Engineer: A lone arginine stands among the prolines, alanines and isoleucines of this mostly helical site. The target is a DUF115 domain-containing protein from Actinomycetes.

Target sequence: MEVNDFYWYSRQITDQLAPKISPKYRPIVLASGGAGAWDLAIPILVGALSKEDVVITTAEKDALRELMEFRREPLTYLEQIRTSD

Starting nanobody: QVQLVESGGGLVQAGGSLRLSCAASERLSDYSVVGWFRQAPGKEREFVAAIFLGDGDTDYADSVKGRFTISRDNNKNTISLQMNSLKPEDTAVYYCAAVDIFRIRNVFDFYQHWGQGTQVTVSS

Modelled complex:
Amino acid sequence: MEVNDFYWYSRQITDQLAPKISPKYRPIVLASGGAGAWDLAIPILVGALSKEDVVITTAEKDALRELMEFRREPLTYLEQIRTSD
Amino acid sequence: QVQLVESGGGLVQAGGSLRLSCAASERLSDYSVVGWFRQAPGKEREFVAAIFLGDGDTDYADSVKGRFTISRDNNKNTISLQMNSLKPEDTAVYYCAAVDIFRIRNVFDFYQHWGQGTQVTVSS
């Protein structure tokens, strides 16, 4: 994964999943992405999905895993997220 | 250090309106999110509304959507919460809080500056 791919996929998955998290987290995630700080937006999004027990697809979880691994972020909260399929 | 001071709280009858203000001691950056929170006795603090100062995008808790409006005043140091159609369940201490997204240190506890709170009481 190249750096430009990271920005592109981060934006795509954030636009897809941000509607599923509450307004407690969503303004922060969207503000971080809007500022181009995807290295902040993705960990916050993952944390919010985990904390709020949001169910996502396996494909969505795998996409988040690739982004987190690209940034060498811990996977602790990501692995807690339940999948619907 | 940024200091936040809430004002505009008070006693109002159900169906009434109040306008809260959050004054910042210095200009907040365009990378800042400002939020309003509230806490009723014996309950956890809950989110009410937020605004991103970069583009003015807003978000609301479902319980206040359509009744409350968060906005930034022209001087950019004051964030207001217009509260219409108030209900007794809106009774709480209201706090404003702010964070610069580039200063976030914890993905679960972002807001770095909090006001002291202002009491809103809605009588039936």

Analyst: Every structure and binding effect here is computed, with nothing measured. Numbering runs sequentially along each chain, without an antibody scheme. Each step mutates the incumbent, the nanobody leading at that point.

Engineer: The first mutation is A50L in CDR2, where alanine rests against target Pro27.

Analyst: Computed binding goes down sharply. No reliable pose emerges, perhaps because the space beside Pro27 is too tight for leucine.

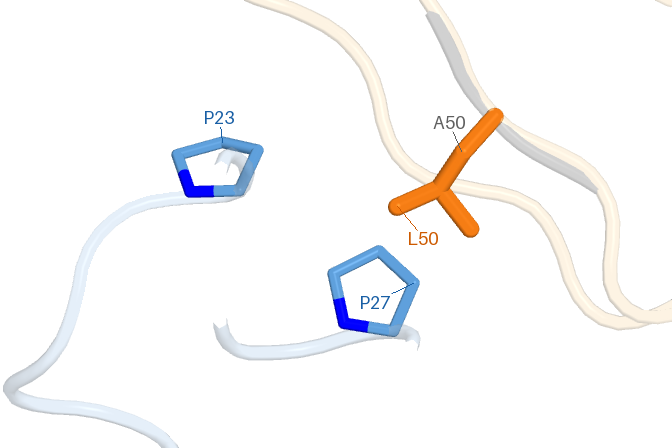
A50L overlaid on the incumbent's pose near Pro23 and Pro27, with the old side chain gray, the new orange and target residues blue. Dashes in these pictures mark polar contacts in a single prediction; a bond that most other predictions lack is treated as absent in the text.

Engineer: What about I101V? This CDR3 isoleucine touches target Ala31 and Ser32.

Analyst: It is expected to help, and becomes the incumbent. Valine keeps both contacts, while binder Tyr111 now reaches target Ile28. One less carbon may let the loop settle closer, although binder Lys65 also approaches the like-charged target Arg26.

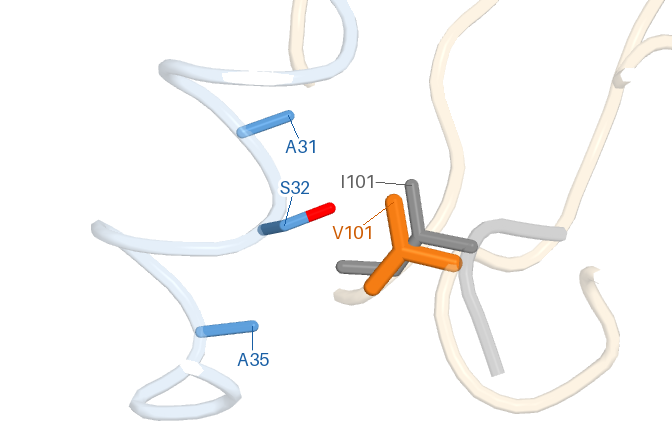
I101V beside target Ala31, Ser32 and Ala35.

Engineer: Next is Y111F, at the CDR3 tyrosine against target Ile28.

Analyst: Computed binding goes down a long way. Phenylalanine still meets Ile28, so contacts don't explain it. The missing hydroxyl might support the nanobody's own structure.

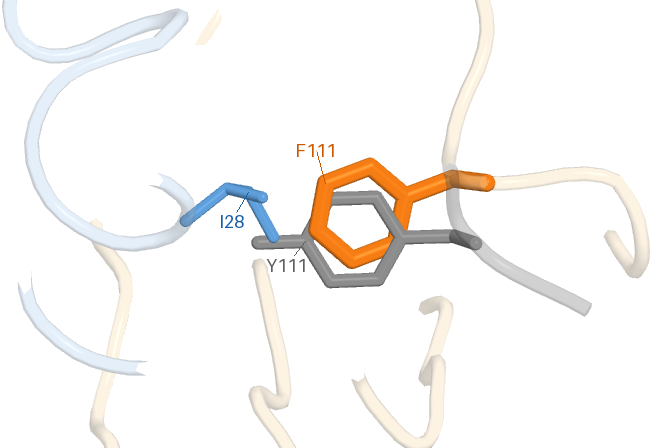
Y111F beside target Ile28.

Engineer: And V101I+F110P? Val101 touches target Ala31 and Ser32; Phe110, also in CDR3, lies against target Tyr25, Ile28 and Ile44.

Analyst: The pair is expected to hurt. Ile101 keeps both partners, but Pro110 retains only Ile28. Losing the ring and undoing the earlier gain could both contribute.

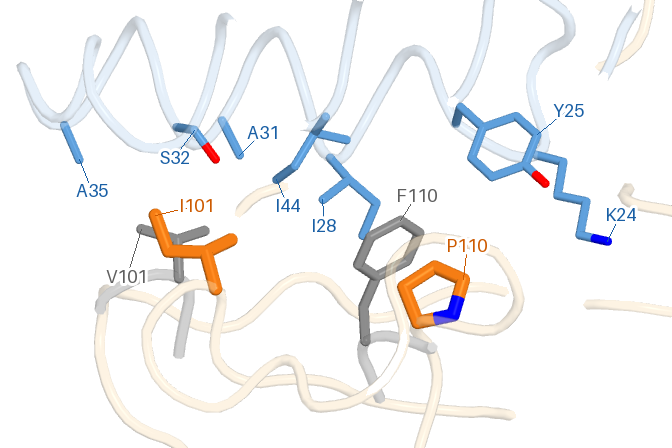
V101I+F110P near target Tyr25, Ile28, Ala31, Ser32 and Ile44.

Engineer: Take V107L+Y111H. Val107 in CDR3 sits on target Pro43 and Ile44, and Tyr111 on Ile28.

Analyst: Computed binding goes down steeply, leaving no dependable pose. Leucine may crowd the helix, but replacing Tyr111 could be enough by itself.

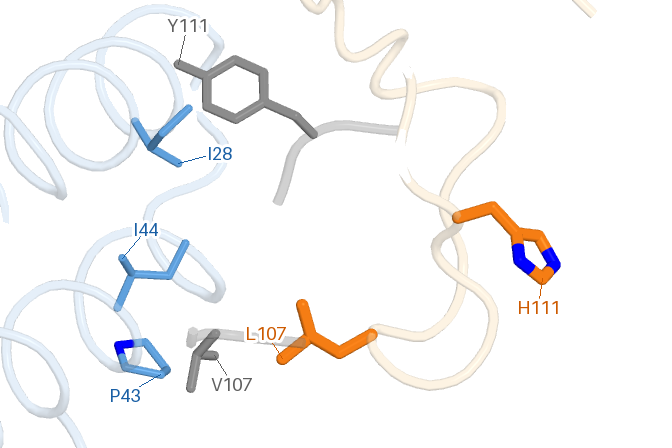
V107L+Y111H overlaid on the incumbent's pose near target Ile28, Pro43 and Ile44.

Engineer: What does V107T+Y111T do to those same contacts?

Analyst: It is expected to hurt badly. The nanobody docks differently, and neither threonine holds a contact. Small polar side chains probably suit this greasy patch poorly.

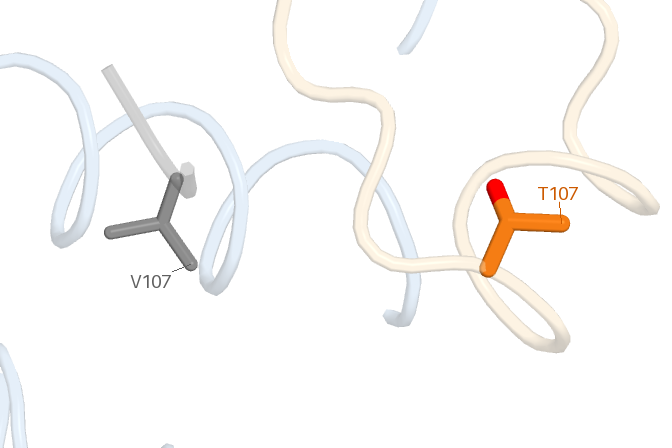
V107T, with the two nanobodies superimposed.

Engineer: Now D57P+F108I. Asp57 in CDR2 grazes target Leu30; Phe108 in CDR3 covers target Gly47, Lys51 and Tyr77.

Analyst: Computed binding goes down. Pro57 makes no lasting contact, while Ile108 keeps all three. A flat ring may cover glycine better, or proline may strain CDR2.

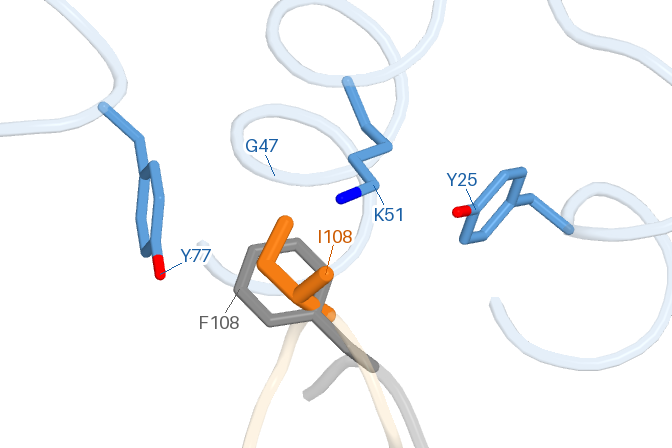
F108I beside target Tyr25, Gly47, Lys51 and Tyr77.

Engineer: How about V33L+V107N+F110L+Y111I? Val33 in CDR1 touches target Ile28, and the others cover Tyr25, Ile28, Pro43 and Ile44.

Analyst: The set is expected to hurt severely. No credible pose remains. Much of the hydrophobic core changes together, so no single mutation can be blamed.

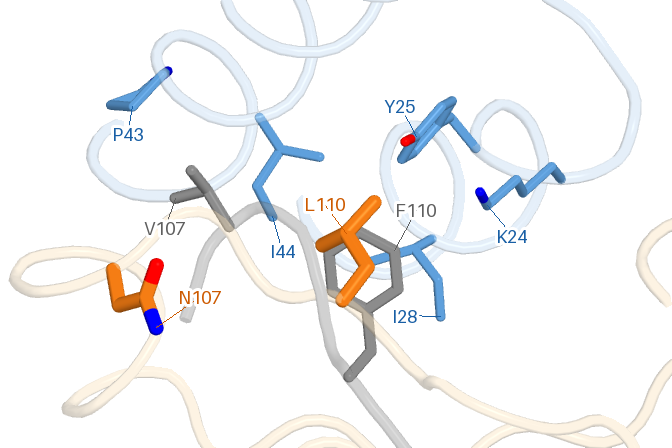
F110L and V107N near target Tyr25, Ile28, Pro43 and Ile44.

Engineer: Consider D59T+Y111W. Asp59 in CDR2 forms a salt bridge with target Arg26 and touches Pro27; Tyr111 meets Ile28.

Analyst: Computed binding goes down. Thr59 keeps Pro27 but cannot pair charges with the arginine. Trp111 keeps Ile28, while binder Phe110 loses target Ile44. Either loss could matter.

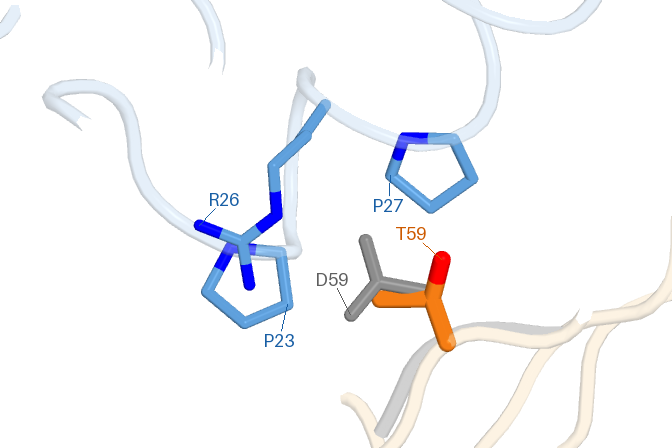
D59T beside target Pro23, Arg26 and Pro27.

Engineer: Then F110Y, adding a hydroxyl to the ring against target Tyr25, Ile28 and Ile44?

Analyst: That is expected to hurt. Tyrosine keeps all three and hydrogen-bonds to the Ile44 backbone, but framework Phe47 loses target Pro27. The new bond may not repay the cost of burying a polar group.

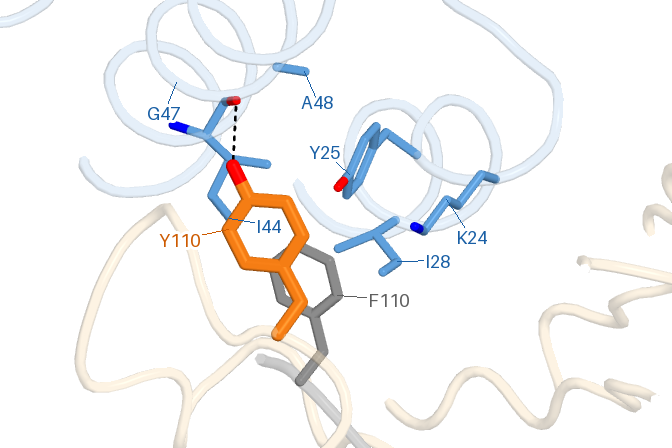
F110Y near target Tyr25, Ile28 and Ile44.

Engineer: Next, F102Y+R103S in CDR3. Phe102 touches target Ala35 and Ala37; Arg103 has no regular partner.

Analyst: Computed binding goes up, making this the incumbent. Tyr102 keeps both alanines and hydrogen-bonds to the Ala35 backbone, while Ser103 stays free. This step cannot separate the new bond from the removed charge.

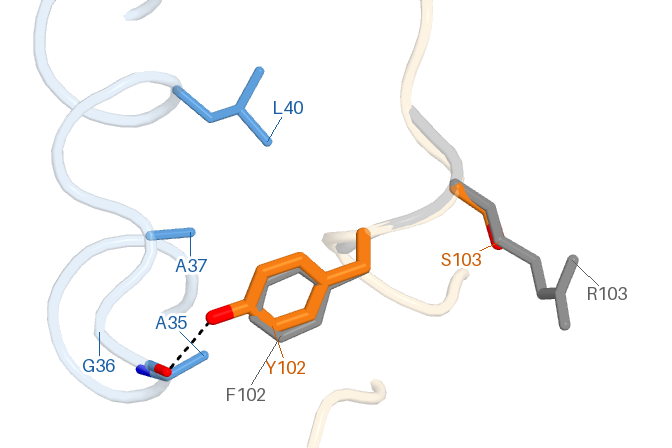
F102Y+R103S near target Ala35, Ala37 and Leu40.

Engineer: And Y102F+F110L? Tyr102 has that bond and both alanines; Phe110 spans target Tyr25, Ile28 and Ile44.

Analyst: Together they are expected to hurt. Phe102 loses the bond, and Leu110 loses Ile44. Leucine may be too short to span the patch, though both changes are suspects.

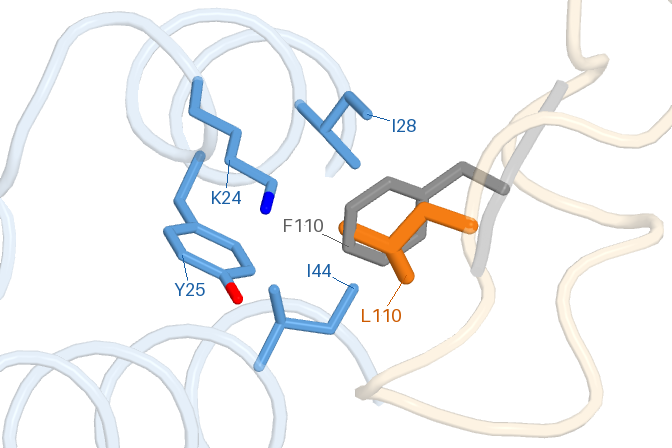
F110L near target Tyr25, Ile28 and Ile44.

Engineer: What of A50W+F52L+D57V+F108Q? On the target, Ala50 touches Pro27; CDR2's Phe52 covers Ala31, Gly34 and Ala35; Asp57 brushes Leu30; and Phe108 meets Tyr25, Gly47, Lys51 and Tyr77.

Analyst: Computed binding goes down heavily. Trp50 adds Leu30, but Leu52 keeps only Ala31, Val57 comes away and Gln108 just skims Lys51. Removing two broad rings probably costs more than tryptophan supplies.

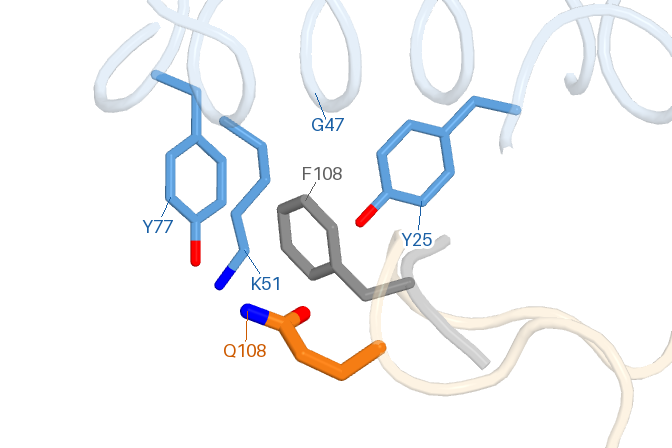
F108Q near target Tyr25, Gly47, Lys51 and Tyr77.

Engineer: Take D57S alone, where aspartate brushes target Leu30.

Analyst: Computed binding is essentially unchanged, so the incumbent stays. Serine loses that faint contact, suggesting it contributes little.

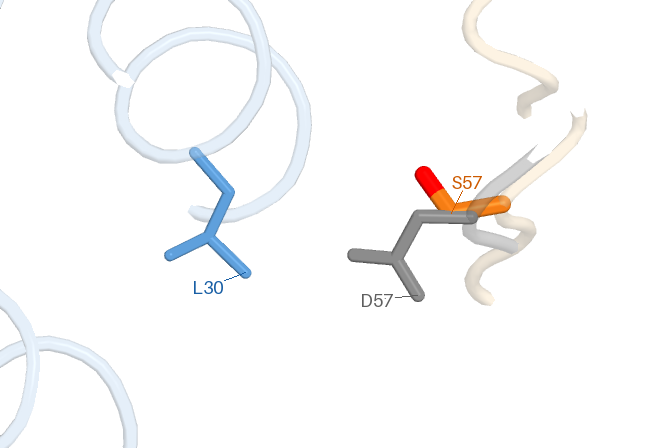
D57S beside target Leu30.

Engineer: And Y102F alone, at the tyrosine bonded to target Ala35 and touching Ala37?

Analyst: Computed binding holds level, and the incumbent stands. Phenylalanine keeps both alanines without the bond, so the hydroxyl looks dispensable. That points to R103S for the earlier gain, and to F110L for the loss with Y102F+F110L.

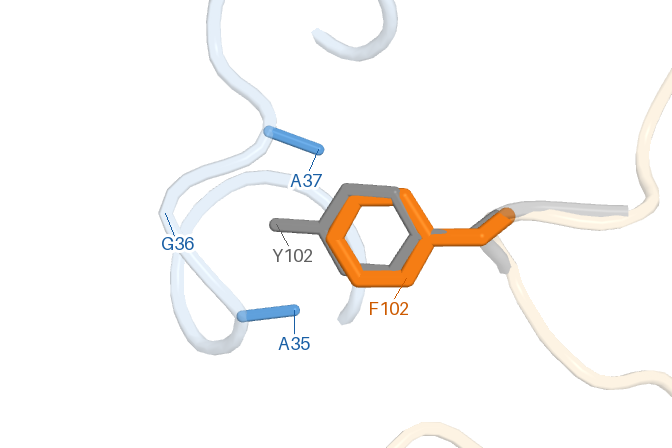
Y102F beside target Ala35, Gly36 and Ala37.

Engineer: Now A50Y+F110S. Ala50 meets target Pro27, and Phe110 meets Tyr25, Ile28 and Ile44.

Analyst: This is expected to hurt greatly. Tyr50 touches Pro27, but binder Phe47 and Asp59 lose it, as if wedged away. Ser110 trades all three partners for target Lys24, likely leaving the hydrophobic patch underfilled.

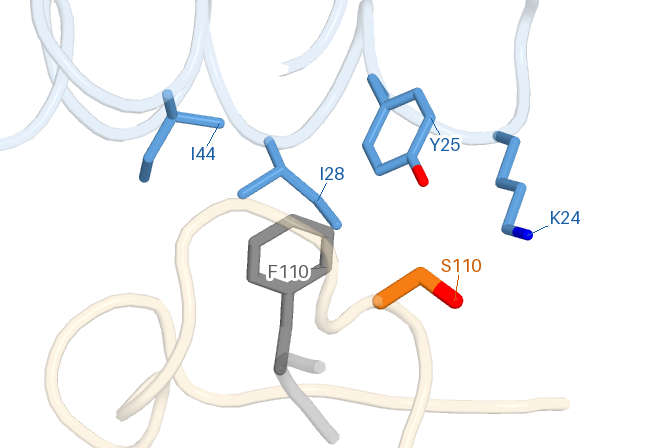
F110S near target Lys24, Tyr25, Ile28 and Ile44.

Engineer: How does Y31E+Y111F fare? Tyr31 in CDR1 leans on target Ala35, and Tyr111 on Ile28.

Analyst: Computed binding goes down markedly. Glu31 hardly reaches Ala35, while Phe111 keeps Ile28. Y111F alone gave a large predicted drop, so glutamate's share is unclear.

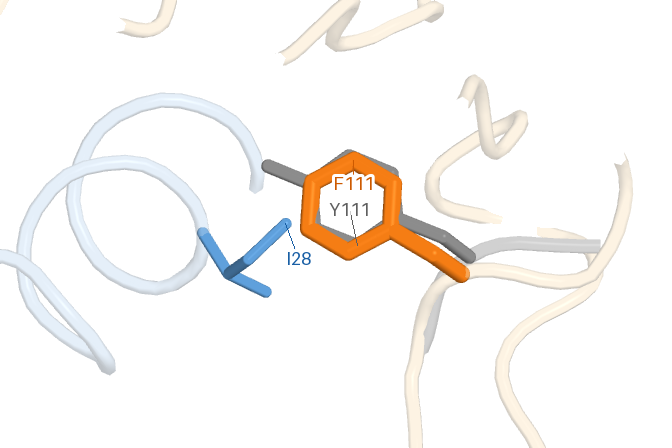
Y111F against target Ile28.

Engineer: Consider F52Y+D59Y+Y102G+F108N. Phe52 covers target Ala31, Gly34 and Ala35; Asp59 holds Arg26 and Pro27; Tyr102 holds Ala35 and Ala37; Phe108 spans Tyr25, Gly47, Lys51 and Tyr77.

Analyst: They are expected to hurt a great deal. The pose shifts, with Tyr59 bonding to the backbone of target Gly34 and Ala35. Tyr52 keeps only Ala35, Gly102 touches nothing, and Asn108 grazes Lys51. New hydrogen bonds apparently cannot replace the salt bridge and two rings.

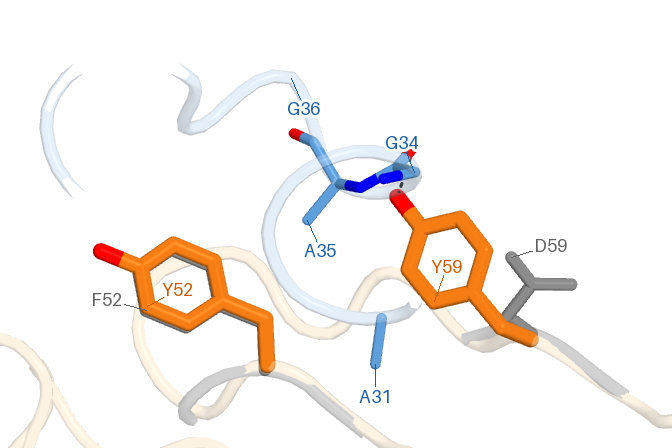
D59Y and F52Y near target Ala31, Gly34 and Ala35, with the nanobodies superimposed.

Engineer: And S32T+Y102F+R105T+N106D? Tyr102 holds target Ala35 and Ala37. Ser32 in CDR1, and Arg105 and Asn106 in CDR3, have no regular partners.

Analyst: Computed binding goes up, and this becomes the incumbent. Phe102 keeps both alanines without the bond, and the other three remain out of contact, so contacts don't explain the gain. A more negative CDR3 might suit a site bearing Lys24, Arg26 and Lys51, or the loops may be better shaped.

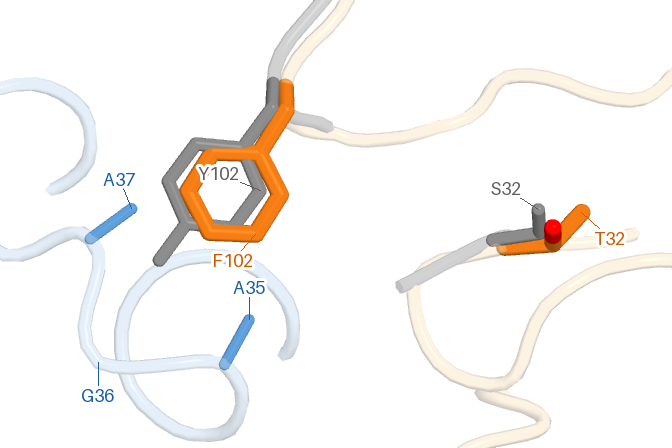
Y102F and S32T, with target Ala35, Gly36 and Ala37.

Engineer: Which design leads overall?

Analyst: That last one, carrying S32T+I101V+R103S+R105T+N106D relative to the start. Its predicted binding is far better, with a confidently modelled interface.

Final nanobody: QVQLVESGGGLVQAGGSLRLSCAASERLSDYTVVGWFRQAPGKEREFVAAIFLGDGDTDYADSVKGRFTISRDNNKNTISLQMNSLKPEDTAVYYCAAVDVFSITDVFDFYQHWGQGTQVTVSS

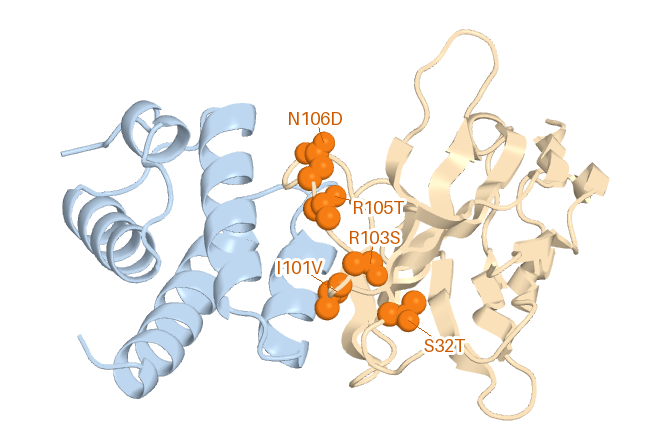
The final complex, with the target pale blue, the nanobody pale orange and side chains differing from the start as orange spheres.

Engineer: So what does this target want?

Analyst: The predictions favor a close hydrophobic fit. Binder Phe110 spans target Tyr25, Ile28 and Ile44, supported by Val33 and Val107. Position 111 does best as tyrosine, for reasons its Ile28 contact leaves unexplained. Rings cover the target's small residues: Phe52 over Ala31 and Gly34, Phe108 over Gly47, and phenylalanine or tyrosine at 102 over Ala35 and Ala37.

Small side chains are favored at binder Ala50, facing target Pro27, and Val101, facing Ala31 and Ser32. Asp59 offers target Arg26 a charge partner, and CDR3 fares better without its two unpaired arginines. Evidence for Val33, Phe52, Asp59, Val107 and Phe108, and for removing Arg105, comes only from combined mutations.

The predictions argue against bulk at 50, replacing Tyr111, shrinking the interface rings, and adding a hydroxyl at 110 even when it gains a hydrogen bond.